# Editing a minibinder against a GNAT family N-acetyltransferase

The starting design was a 63-residue minibinder that laid its first and third helices across strands, loops and helix ends of a GNAT family N-acetyltransferase from Vibrionaceae. All structures and outcomes described here are computed predictions, plausible but untested by experiment.

Target sequence: MYSIETAFINHVERLVEIQISAFSNDRQSCGSGPPGYDSSEHQRACLENYFYFVIKGAKEVVGGFYYSVDEERLQLIRLHIEPSYQCQGLGKMVLDYLVKQVSSGFHIELETPTFNTAAHRFYEGMAFTRLKLSTMTQAVSLRIECWSNQLRSHTNV

Starting design: MTDDEDADIYEEIIRLGFAYRATGDEALKREIRRLLAMLEEDGSPVAQRFLRQFRGNKLVSFD

Computed backbone of the complex, before any changes:
Amino acid sequence: MYSIETAFINHVERLVEIQISAFSNDRQSCGSGPPGYDSSEHQRACLENYFYFVIKGAKEVVGGFYYSVDEERLQLIRLHIEPSYQCQGLGKMVLDYLVKQVSSGFHIELETPTFNTAAHRFYEGMAFTRLKLSTMTQAVSLRIECWSNQLRSHTNV
Amino acid sequence: MTDDEDADIYEEIIRLGFAYRATGDEALKREIRRLLAMLEEDGSPVAQRFLRQFRGNKLVSFD
């Protein structure tokens, strides 16, 4: 059984371990994981700046995610799951949690590198649509796809 | 209050914040203000983190 709980400073070392493992393919593909994936200092700043949660299993923290909110958007900045716990529905659990939390009228948006085809398939399976290809980082050569899900209320009918 | 109790309050603030943005119900905004005041009175390092974070994000604005 898994739960989503607020992240605290004592989770930071484990969250960095998870990100190093989870983003190893990104490092191999483009020479780096996403910003701060391997930095405890960066992750401590993320706790301060973003809504940050851990995914807890029976024995340990197995993942984390954090987001920001502006206007009508929830920007999911990062979702990372320990590789040995992937493909067990945890990504879906997090997105379902966020959809439930934001109610109608909010976008849930995220960005993923174009080379991450597994993430593309996952988001398409969750009814996200690709908005457009853009460069969203200081790494000028990195292409980033913007993805969006408009919350749809089944109670409108 | 304990760190877990502060987190429970803040998670409720977040939930009510999204509900306020979806409905415009001013009663929700008043309840958010009440819960924020509980964190202010607690004053723990975790409560202060949540207060800074809430002010830094645009979920709910208090004019």
């Amino acid at each position: 059984m898994y739960s989503i709980e607020t992240a605290f400073i004592n989770h930071v070392e484990r969250l960095v371990e998870i990100q190093i493992s989870a983003f190893s393919n990104d490092r191999q593909s483009c020479g780096s994981g996403p910003p701060g994936y391997d930095s405890s200092e960066h992750q401590r700043a993320c706790l301060e700046n973003y809504f940050y949660f851990v995914i807890k299993g029976a024995k340990e923290v197995v993942g984390g995610f954090y987001y920001s909110v502006d206007e009508e958007r929830l920007q999911l900045i990062r979702l990372h799951i320990e590789p040995s716990y992937q493909c067990q529905g945890l990504g879906k659990m997090v997105l379902d949690y966020l959809v439930k939390q934001v109610s109608s009228g909010f976008h849930i948006e995220l960005e993923t590198p174009t080379f991450n085809t597994a993430a593309h398939r996952f988001y398409e399976g969750m009814a996200f649509t690709r908005l457009k290809l853009s460069t969203m980082t200081q790494a000028v050569s990195l292409r980033i796809e913007c993805w969006s899900n408009q919350l749809r209320s089944h109670t409108n009918v | 209050m304990t760190d877990d109790e502060d987190a429970d309050i803040y998670e409720e603030i977040i939930r009510l914040g999204f509900a306020y943005r979806a409905t415009g119900d001013e009663a929700l905004k008043r309840e958010i203000r009440r819960l924020l005041a509980m964190l202010e009175e607690d004053g723990s390092p975790v409560a202060q983190r949540f207060l800074r974070q809430f002010r830094g994000n645009k979920l709910v604005s208090f004019d």

Binder helix 1 ran from the target's Phe8 and Thr6, past Phe51, to a largely nonpolar patch around Val69 and Phe106. Helix 3 hydrogen-bonded to the target backbone in the Leu47 to Tyr50 segment, and the following loop lay against target Val69 and Asp70.

## Round 1: D3L and Q53Y

Binder Asp3 had rested on target Phe8, while Gln53 hydrogen-bonded to the backbone of target Leu47, Glu48 and Tyr50. The variant ranked far lower than the start. Leu3 kept its contact, but Tyr53 merely leaned on Leu47 and Glu48. Losing the backbone bonds was the likelier cost, although neither edit was tested alone.

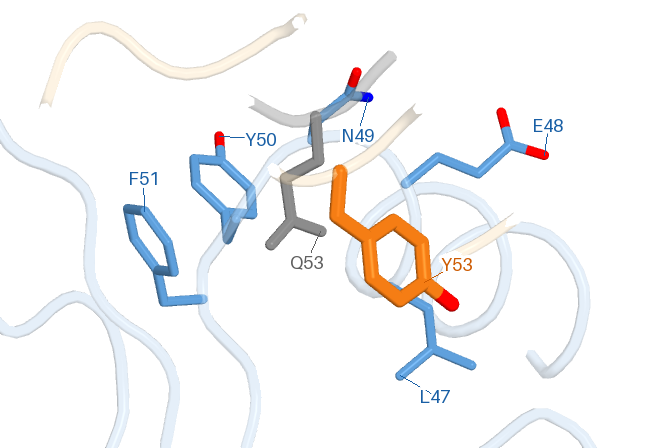
Q53Y beside target Leu47 to Phe51, with the old side chain gray, the new one orange and target residues blue. The close-ups each come from a single predicted structure, whose polar contacts are dashed; a bond that most other predictions lack is treated as absent in the text.

## Round 2: E11R, K58L and L59D

Binder Glu11 had hydrogen-bonded to target Thr6, while Lys58 and Leu59 touched target Asp70 and Val69, respectively. This combination came out far behind in the prediction. Arg11 bonded instead to target Tyr97 and the Ile4 backbone, Leu58 met target Phe51 and Val69, and Asp59 had no stable partner. The new contacts apparently could not replace those surrendered.

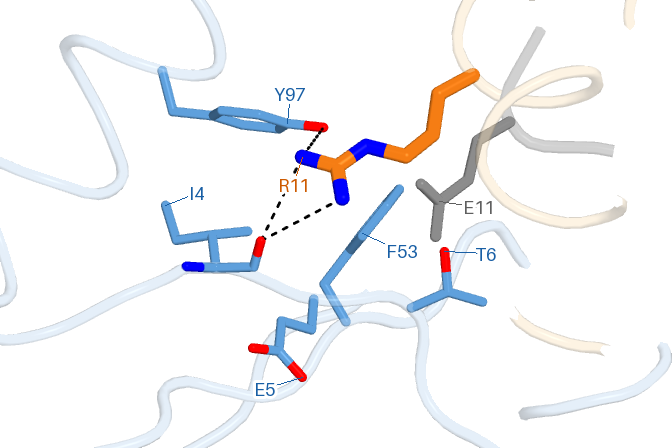
E11R with target Ile4, Thr6, Phe53 and Tyr97.

## Round 3: G17E and G56K

Neither of these helical binder glycines had made lasting contact with the target. The variant was superior by the score, and both edits were carried forward. Lys56 hydrogen-bonded to target Asn49, whereas Glu17 remained unengaged. Elsewhere, binder Tyr10, Ala22 and Phe54 gained contacts. The new bond may have helped, as may replacing flexible glycines with residues that favor a helix.

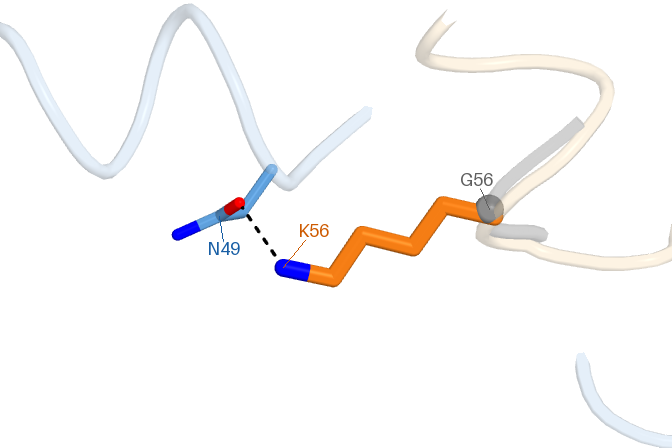
G56K beside target Asn49.

## Round 4: A7T and Q53H

Binder Ala7 had sat against target Thr6 and Phe8, and Gln53 bonded to the backbone of target Leu47 and Tyr50. The pair ranked far below the best design so far. Thr7 retained only Phe8, while His53 bonded to the target backbone at Tyr50 and Phe51, abandoning Leu47. Either this shift or crowding by the branched threonine could have been responsible.

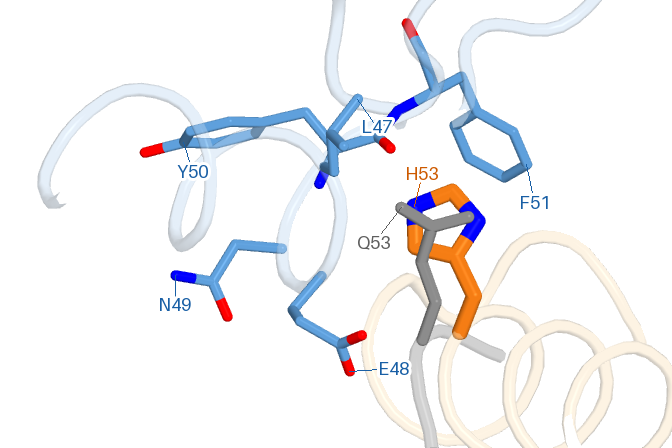
Q53H with target Leu47 to Phe51.

## Round 5: E11S, F18H and N57V

Binder Glu11 had bonded to target Thr6, and Phe18 covered target Gln101, Val102 and Phe106. Binder Asn57 had bonded to the target's Asn49 backbone and touched Phe51. The result was far inferior by the score, and the binder could not be placed reliably. Disturbing polar and nonpolar anchors together probably left too little to orient it.

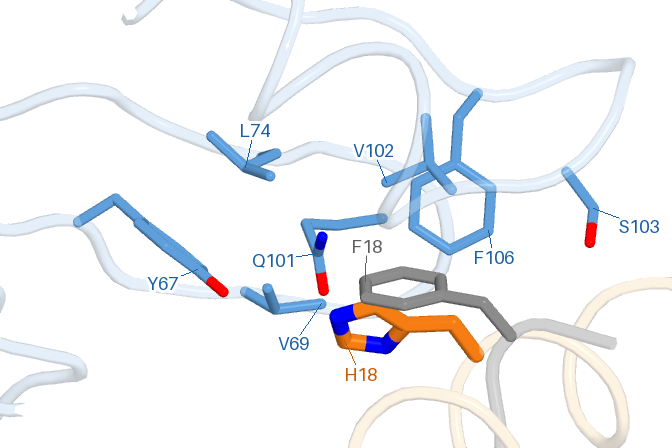
F18H among target Val69, Gln101, Val102 and Phe106.

## Round 6: F18L, Q53N and L59I

Binder Phe18 had occupied the target's Phe106 patch, Gln53 bonded to its Leu47 and Tyr50 backbone, and Leu59 lay against its Phe51 and Val69. The variant came out ahead in the prediction and became the best design so far.

Leu18 fitted against target Val69, Gln101 and Phe106. Asn53 kept the backbone bonds and added target Glu48, while Ile59 only grazed Phe51. The shorter amide may have matched this stretch of backbone more closely, with leucine preserving nonpolar cover, but the contributions could not be separated.

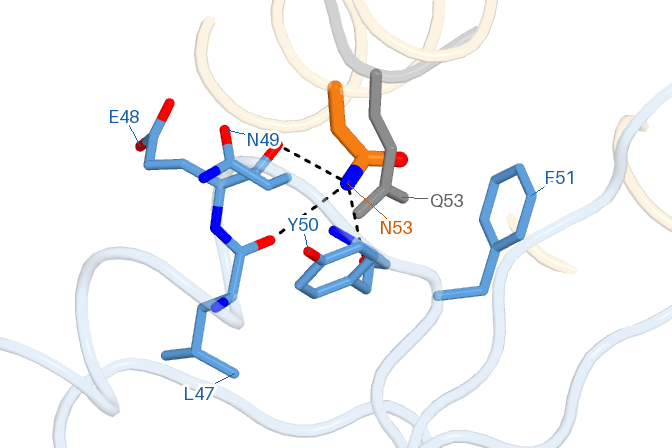
Q53N alongside target Leu47 to Phe51.

## Round 7: Y10W and N57L

Binder Tyr10 had touched target Thr6, and Asn57 bonded to the target's Asn49 backbone beside Phe51. These edits ranked far lower. Both new side chains met Phe51, but the backbone bond disappeared, as did binder Phe54's contact with Phe51. Leucine's side chain cannot hydrogen-bond, and the large tryptophan may also have displaced its neighbors.

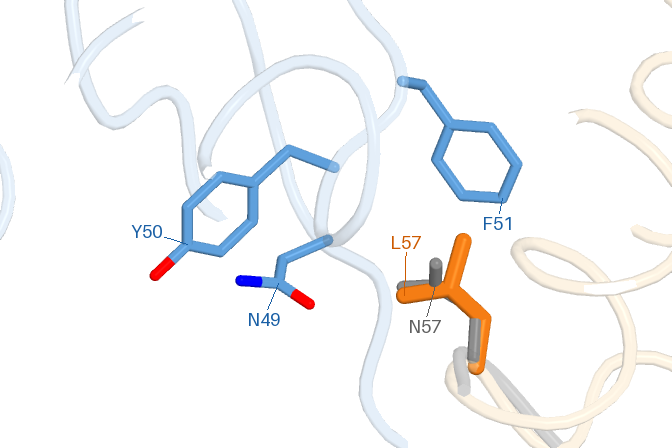
N57L with target Asn49, Tyr50 and Phe51.

## Round 8: D3W, R21Y and A22I

Binder Asp3 had contacted target Phe8. Binder Arg21 and Ala22 both lay against target Phe106, with the arginine also bonding to the target's Glu71 backbone. The variant fell far behind in the prediction and had no dependable placement. Added bulk at both ends of helix 1, or removal of the arginine, might have unseated it.

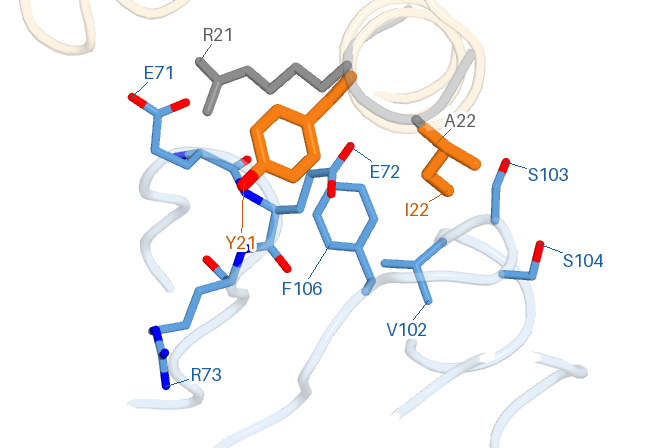
R21Y and A22I, laid onto the earlier design's pose, near target Glu71, Ser103 and Phe106.

## Round 9: D4S and R15M

Binder Asp4 and Arg15 had only brushed target Phe8 and Gln101, respectively. The variant ranked about level and was not kept. Ser4 made no persistent contact and Met15 remained marginal, suggesting that these peripheral positions contributed little.

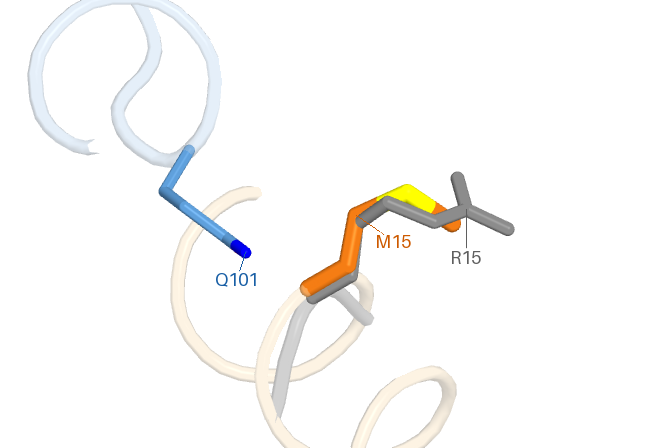
R15M beside target Gln101.

## Round 10: Y10E and N53R

Binder Tyr10 had rested on target Thr6, while Asn53 bonded to the backbone of target Leu47, Glu48 and Tyr50. The pair proved far inferior by the score, leaving the binder's position uncertain. Arginine was plausibly too long for the asparagine's site, although exchanging an aromatic ring for a charge at position 10 could also have mattered.

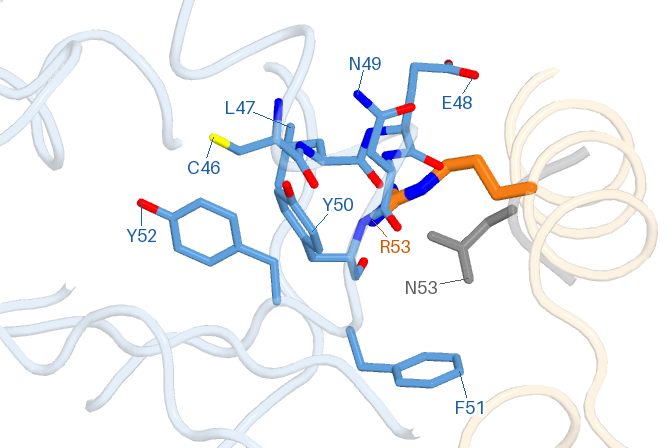
N53R, superimposed on the earlier design's pose, with target Cys46 to Tyr52.

## Round 11: Y10V, K56N and I59F

Binder Tyr10 had touched target Thr6, Lys56 bonded to target Asn49, and Ile59 skimmed target Phe51. This set ranked far lower. Phe59 settled against Phe51, but Val10 lost touch with the target and Asn56 scarcely reached it. Binder Glu11 also lost its bond to the Thr6 backbone. Contacts vanished toward both ends of helix 1, suggesting that the helix had loosened.

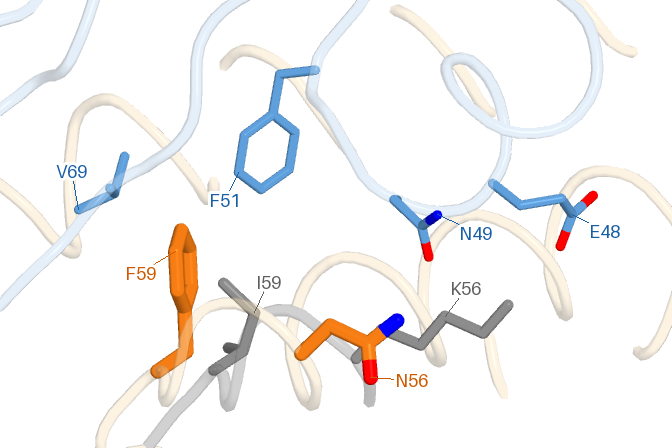
K56N and I59F with target Glu48, Asn49, Phe51 and Val69.

## Round 12: R49H and F50V

Binder Arg49 had bonded to the target's Ala7 backbone and touched Glu48, while Phe50 covered target Thr6. The variant came out behind in the prediction. His49 bonded to Glu48 instead of Ala7, and Val50 only grazed target Phe8. Both shorter side chains seemed unable to maintain the hold on Thr6 and Ala7.

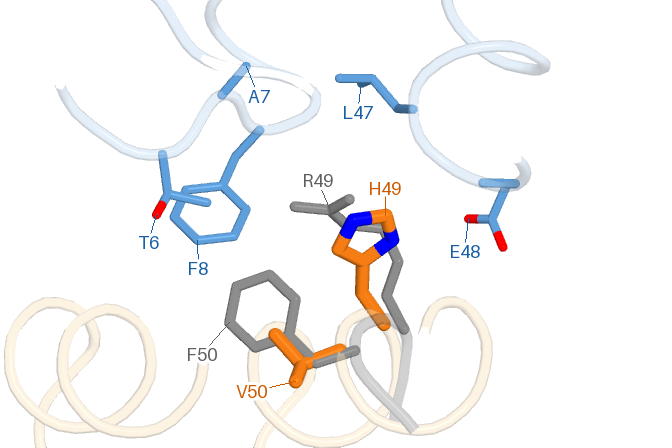
R49H and F50V with target Thr6, Ala7, Phe8, Leu47 and Glu48.

## Round 13: D4Y and N53I

Binder Asp4 had lain at the fringe of target Phe8, and Asn53 bonded to the target backbone at Leu47, Glu48 and Tyr50. The edited design was inferior by the score. Tyr4 rested on Phe8 and Ile53 on target Glu48 and Phe51, but the added nonpolar contact apparently did not repay the lost hydrogen bonds.

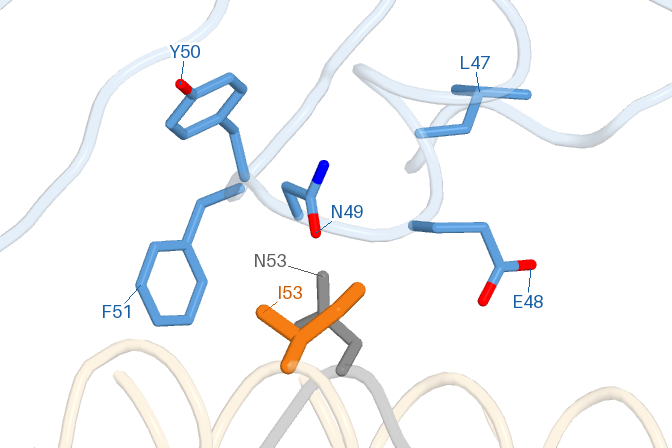
N53I beside target Leu47 to Phe51.

## Round 14: A19P and I59V

Binder Ala19 and Ile59 had made glancing contact with target Ser103 and Phe51, respectively. The variant ranked lower. Val59 engaged Phe51 and Pro19 stayed peripheral, but binder Arg21 and Ala22 both left target Phe106. Proline lacks the backbone hydrogen that a helix needs and may have distorted this end of helix 1.

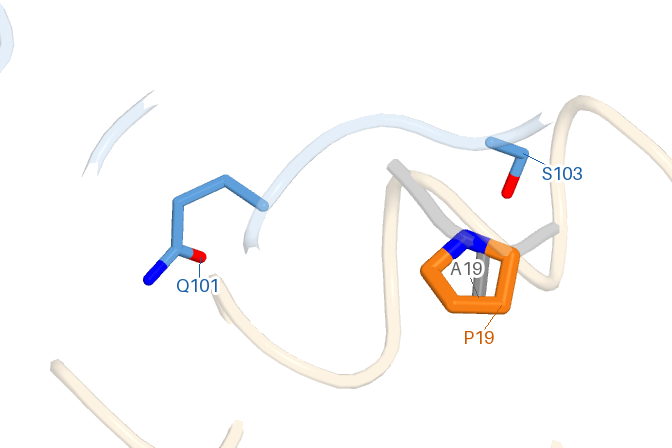
A19P near target Gln101 and Ser103.

## Round 15: I14V, F54M and N57H

Binder Ile14, Phe54 and Asn57 had surrounded target Phe51, with Asn57 also bonding to the target's Asn49 backbone. The prediction put this combination behind. Val14 and His57 retained Phe51, and His57 reached target Ser68 and Val69, but Met54 disengaged. The Asn49 backbone bond and binder Asn53's bond to target Leu47 were lost, which may explain the decline.

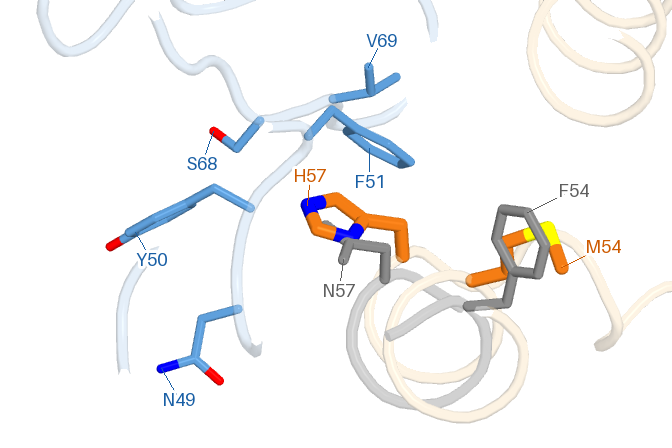
N57H and F54M with target Asn49, Phe51, Ser68 and Val69.

## Round 16: I9V and K56N

Binder Ile9 had no regular target partner, whereas Lys56 hydrogen-bonded to target Asn49. The variant was roughly equal by the score and was not adopted. Val9 stayed out of the interface, and Asn56 bonded to Asn49 and the target's Glu48 backbone. Hydrogen bonding therefore seemed more relevant than positive charge at position 56, and K56N alone was unlikely to explain round 11.

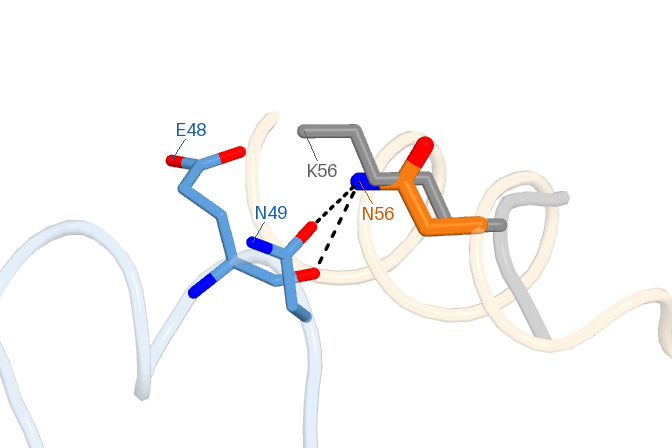
K56N with target Glu48 and Asn49.

## The final design and what the target favors

The best design overall came from round 6. It carried G17E, F18L, Q53N, G56K and L59I, and ranked far higher than the start.

Final design: MTDDEDADIYEEIIRLELAYRATGDEALKREIRRLLAMLEEDGSPVAQRFLRNFRKNKIVSFD

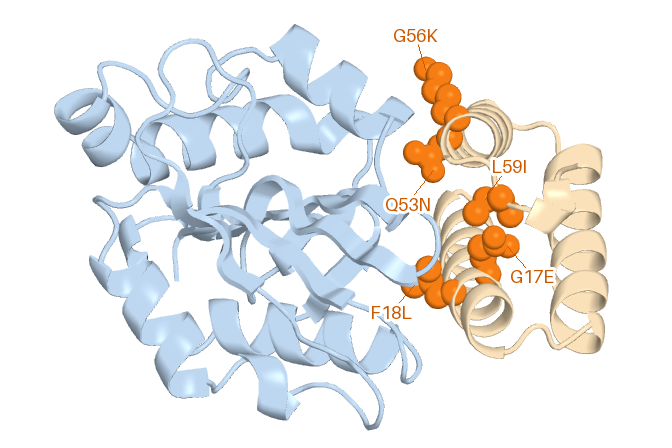
The final complex, with the target pale blue, the binder pale orange and side chains that differ from the start as orange spheres.

The predictions favored compact amides facing the target backbone from Leu47 to Tyr50, supplied by binder Asn53 and Asn57. Every variant with an aromatic, charged or aliphatic residue at either position ranked lower, though always alongside other edits. Nearby, lysine or asparagine at binder position 56 could hydrogen-bond to target Asn49, and binder Arg52, never edited, formed a salt bridge with target Glu48.

Along the target's Thr6 to Phe8 segment, the favored designs kept hydrogen bonds from binder Glu11 and Arg49, a small Ala7, and aromatic Tyr10 and Phe50. They covered target Phe51 with nonpolar Ile14 and Phe54, and the target's Val69 and Phe106 patch with Leu18, Ala22 and Arg21, which also bonded to the target's Glu71 backbone.

The predictions argued against proline within helix 1, several bulky substitutions at its ends, and above all the exchange of hydrogen bonds to the target backbone for extra nonpolar contact.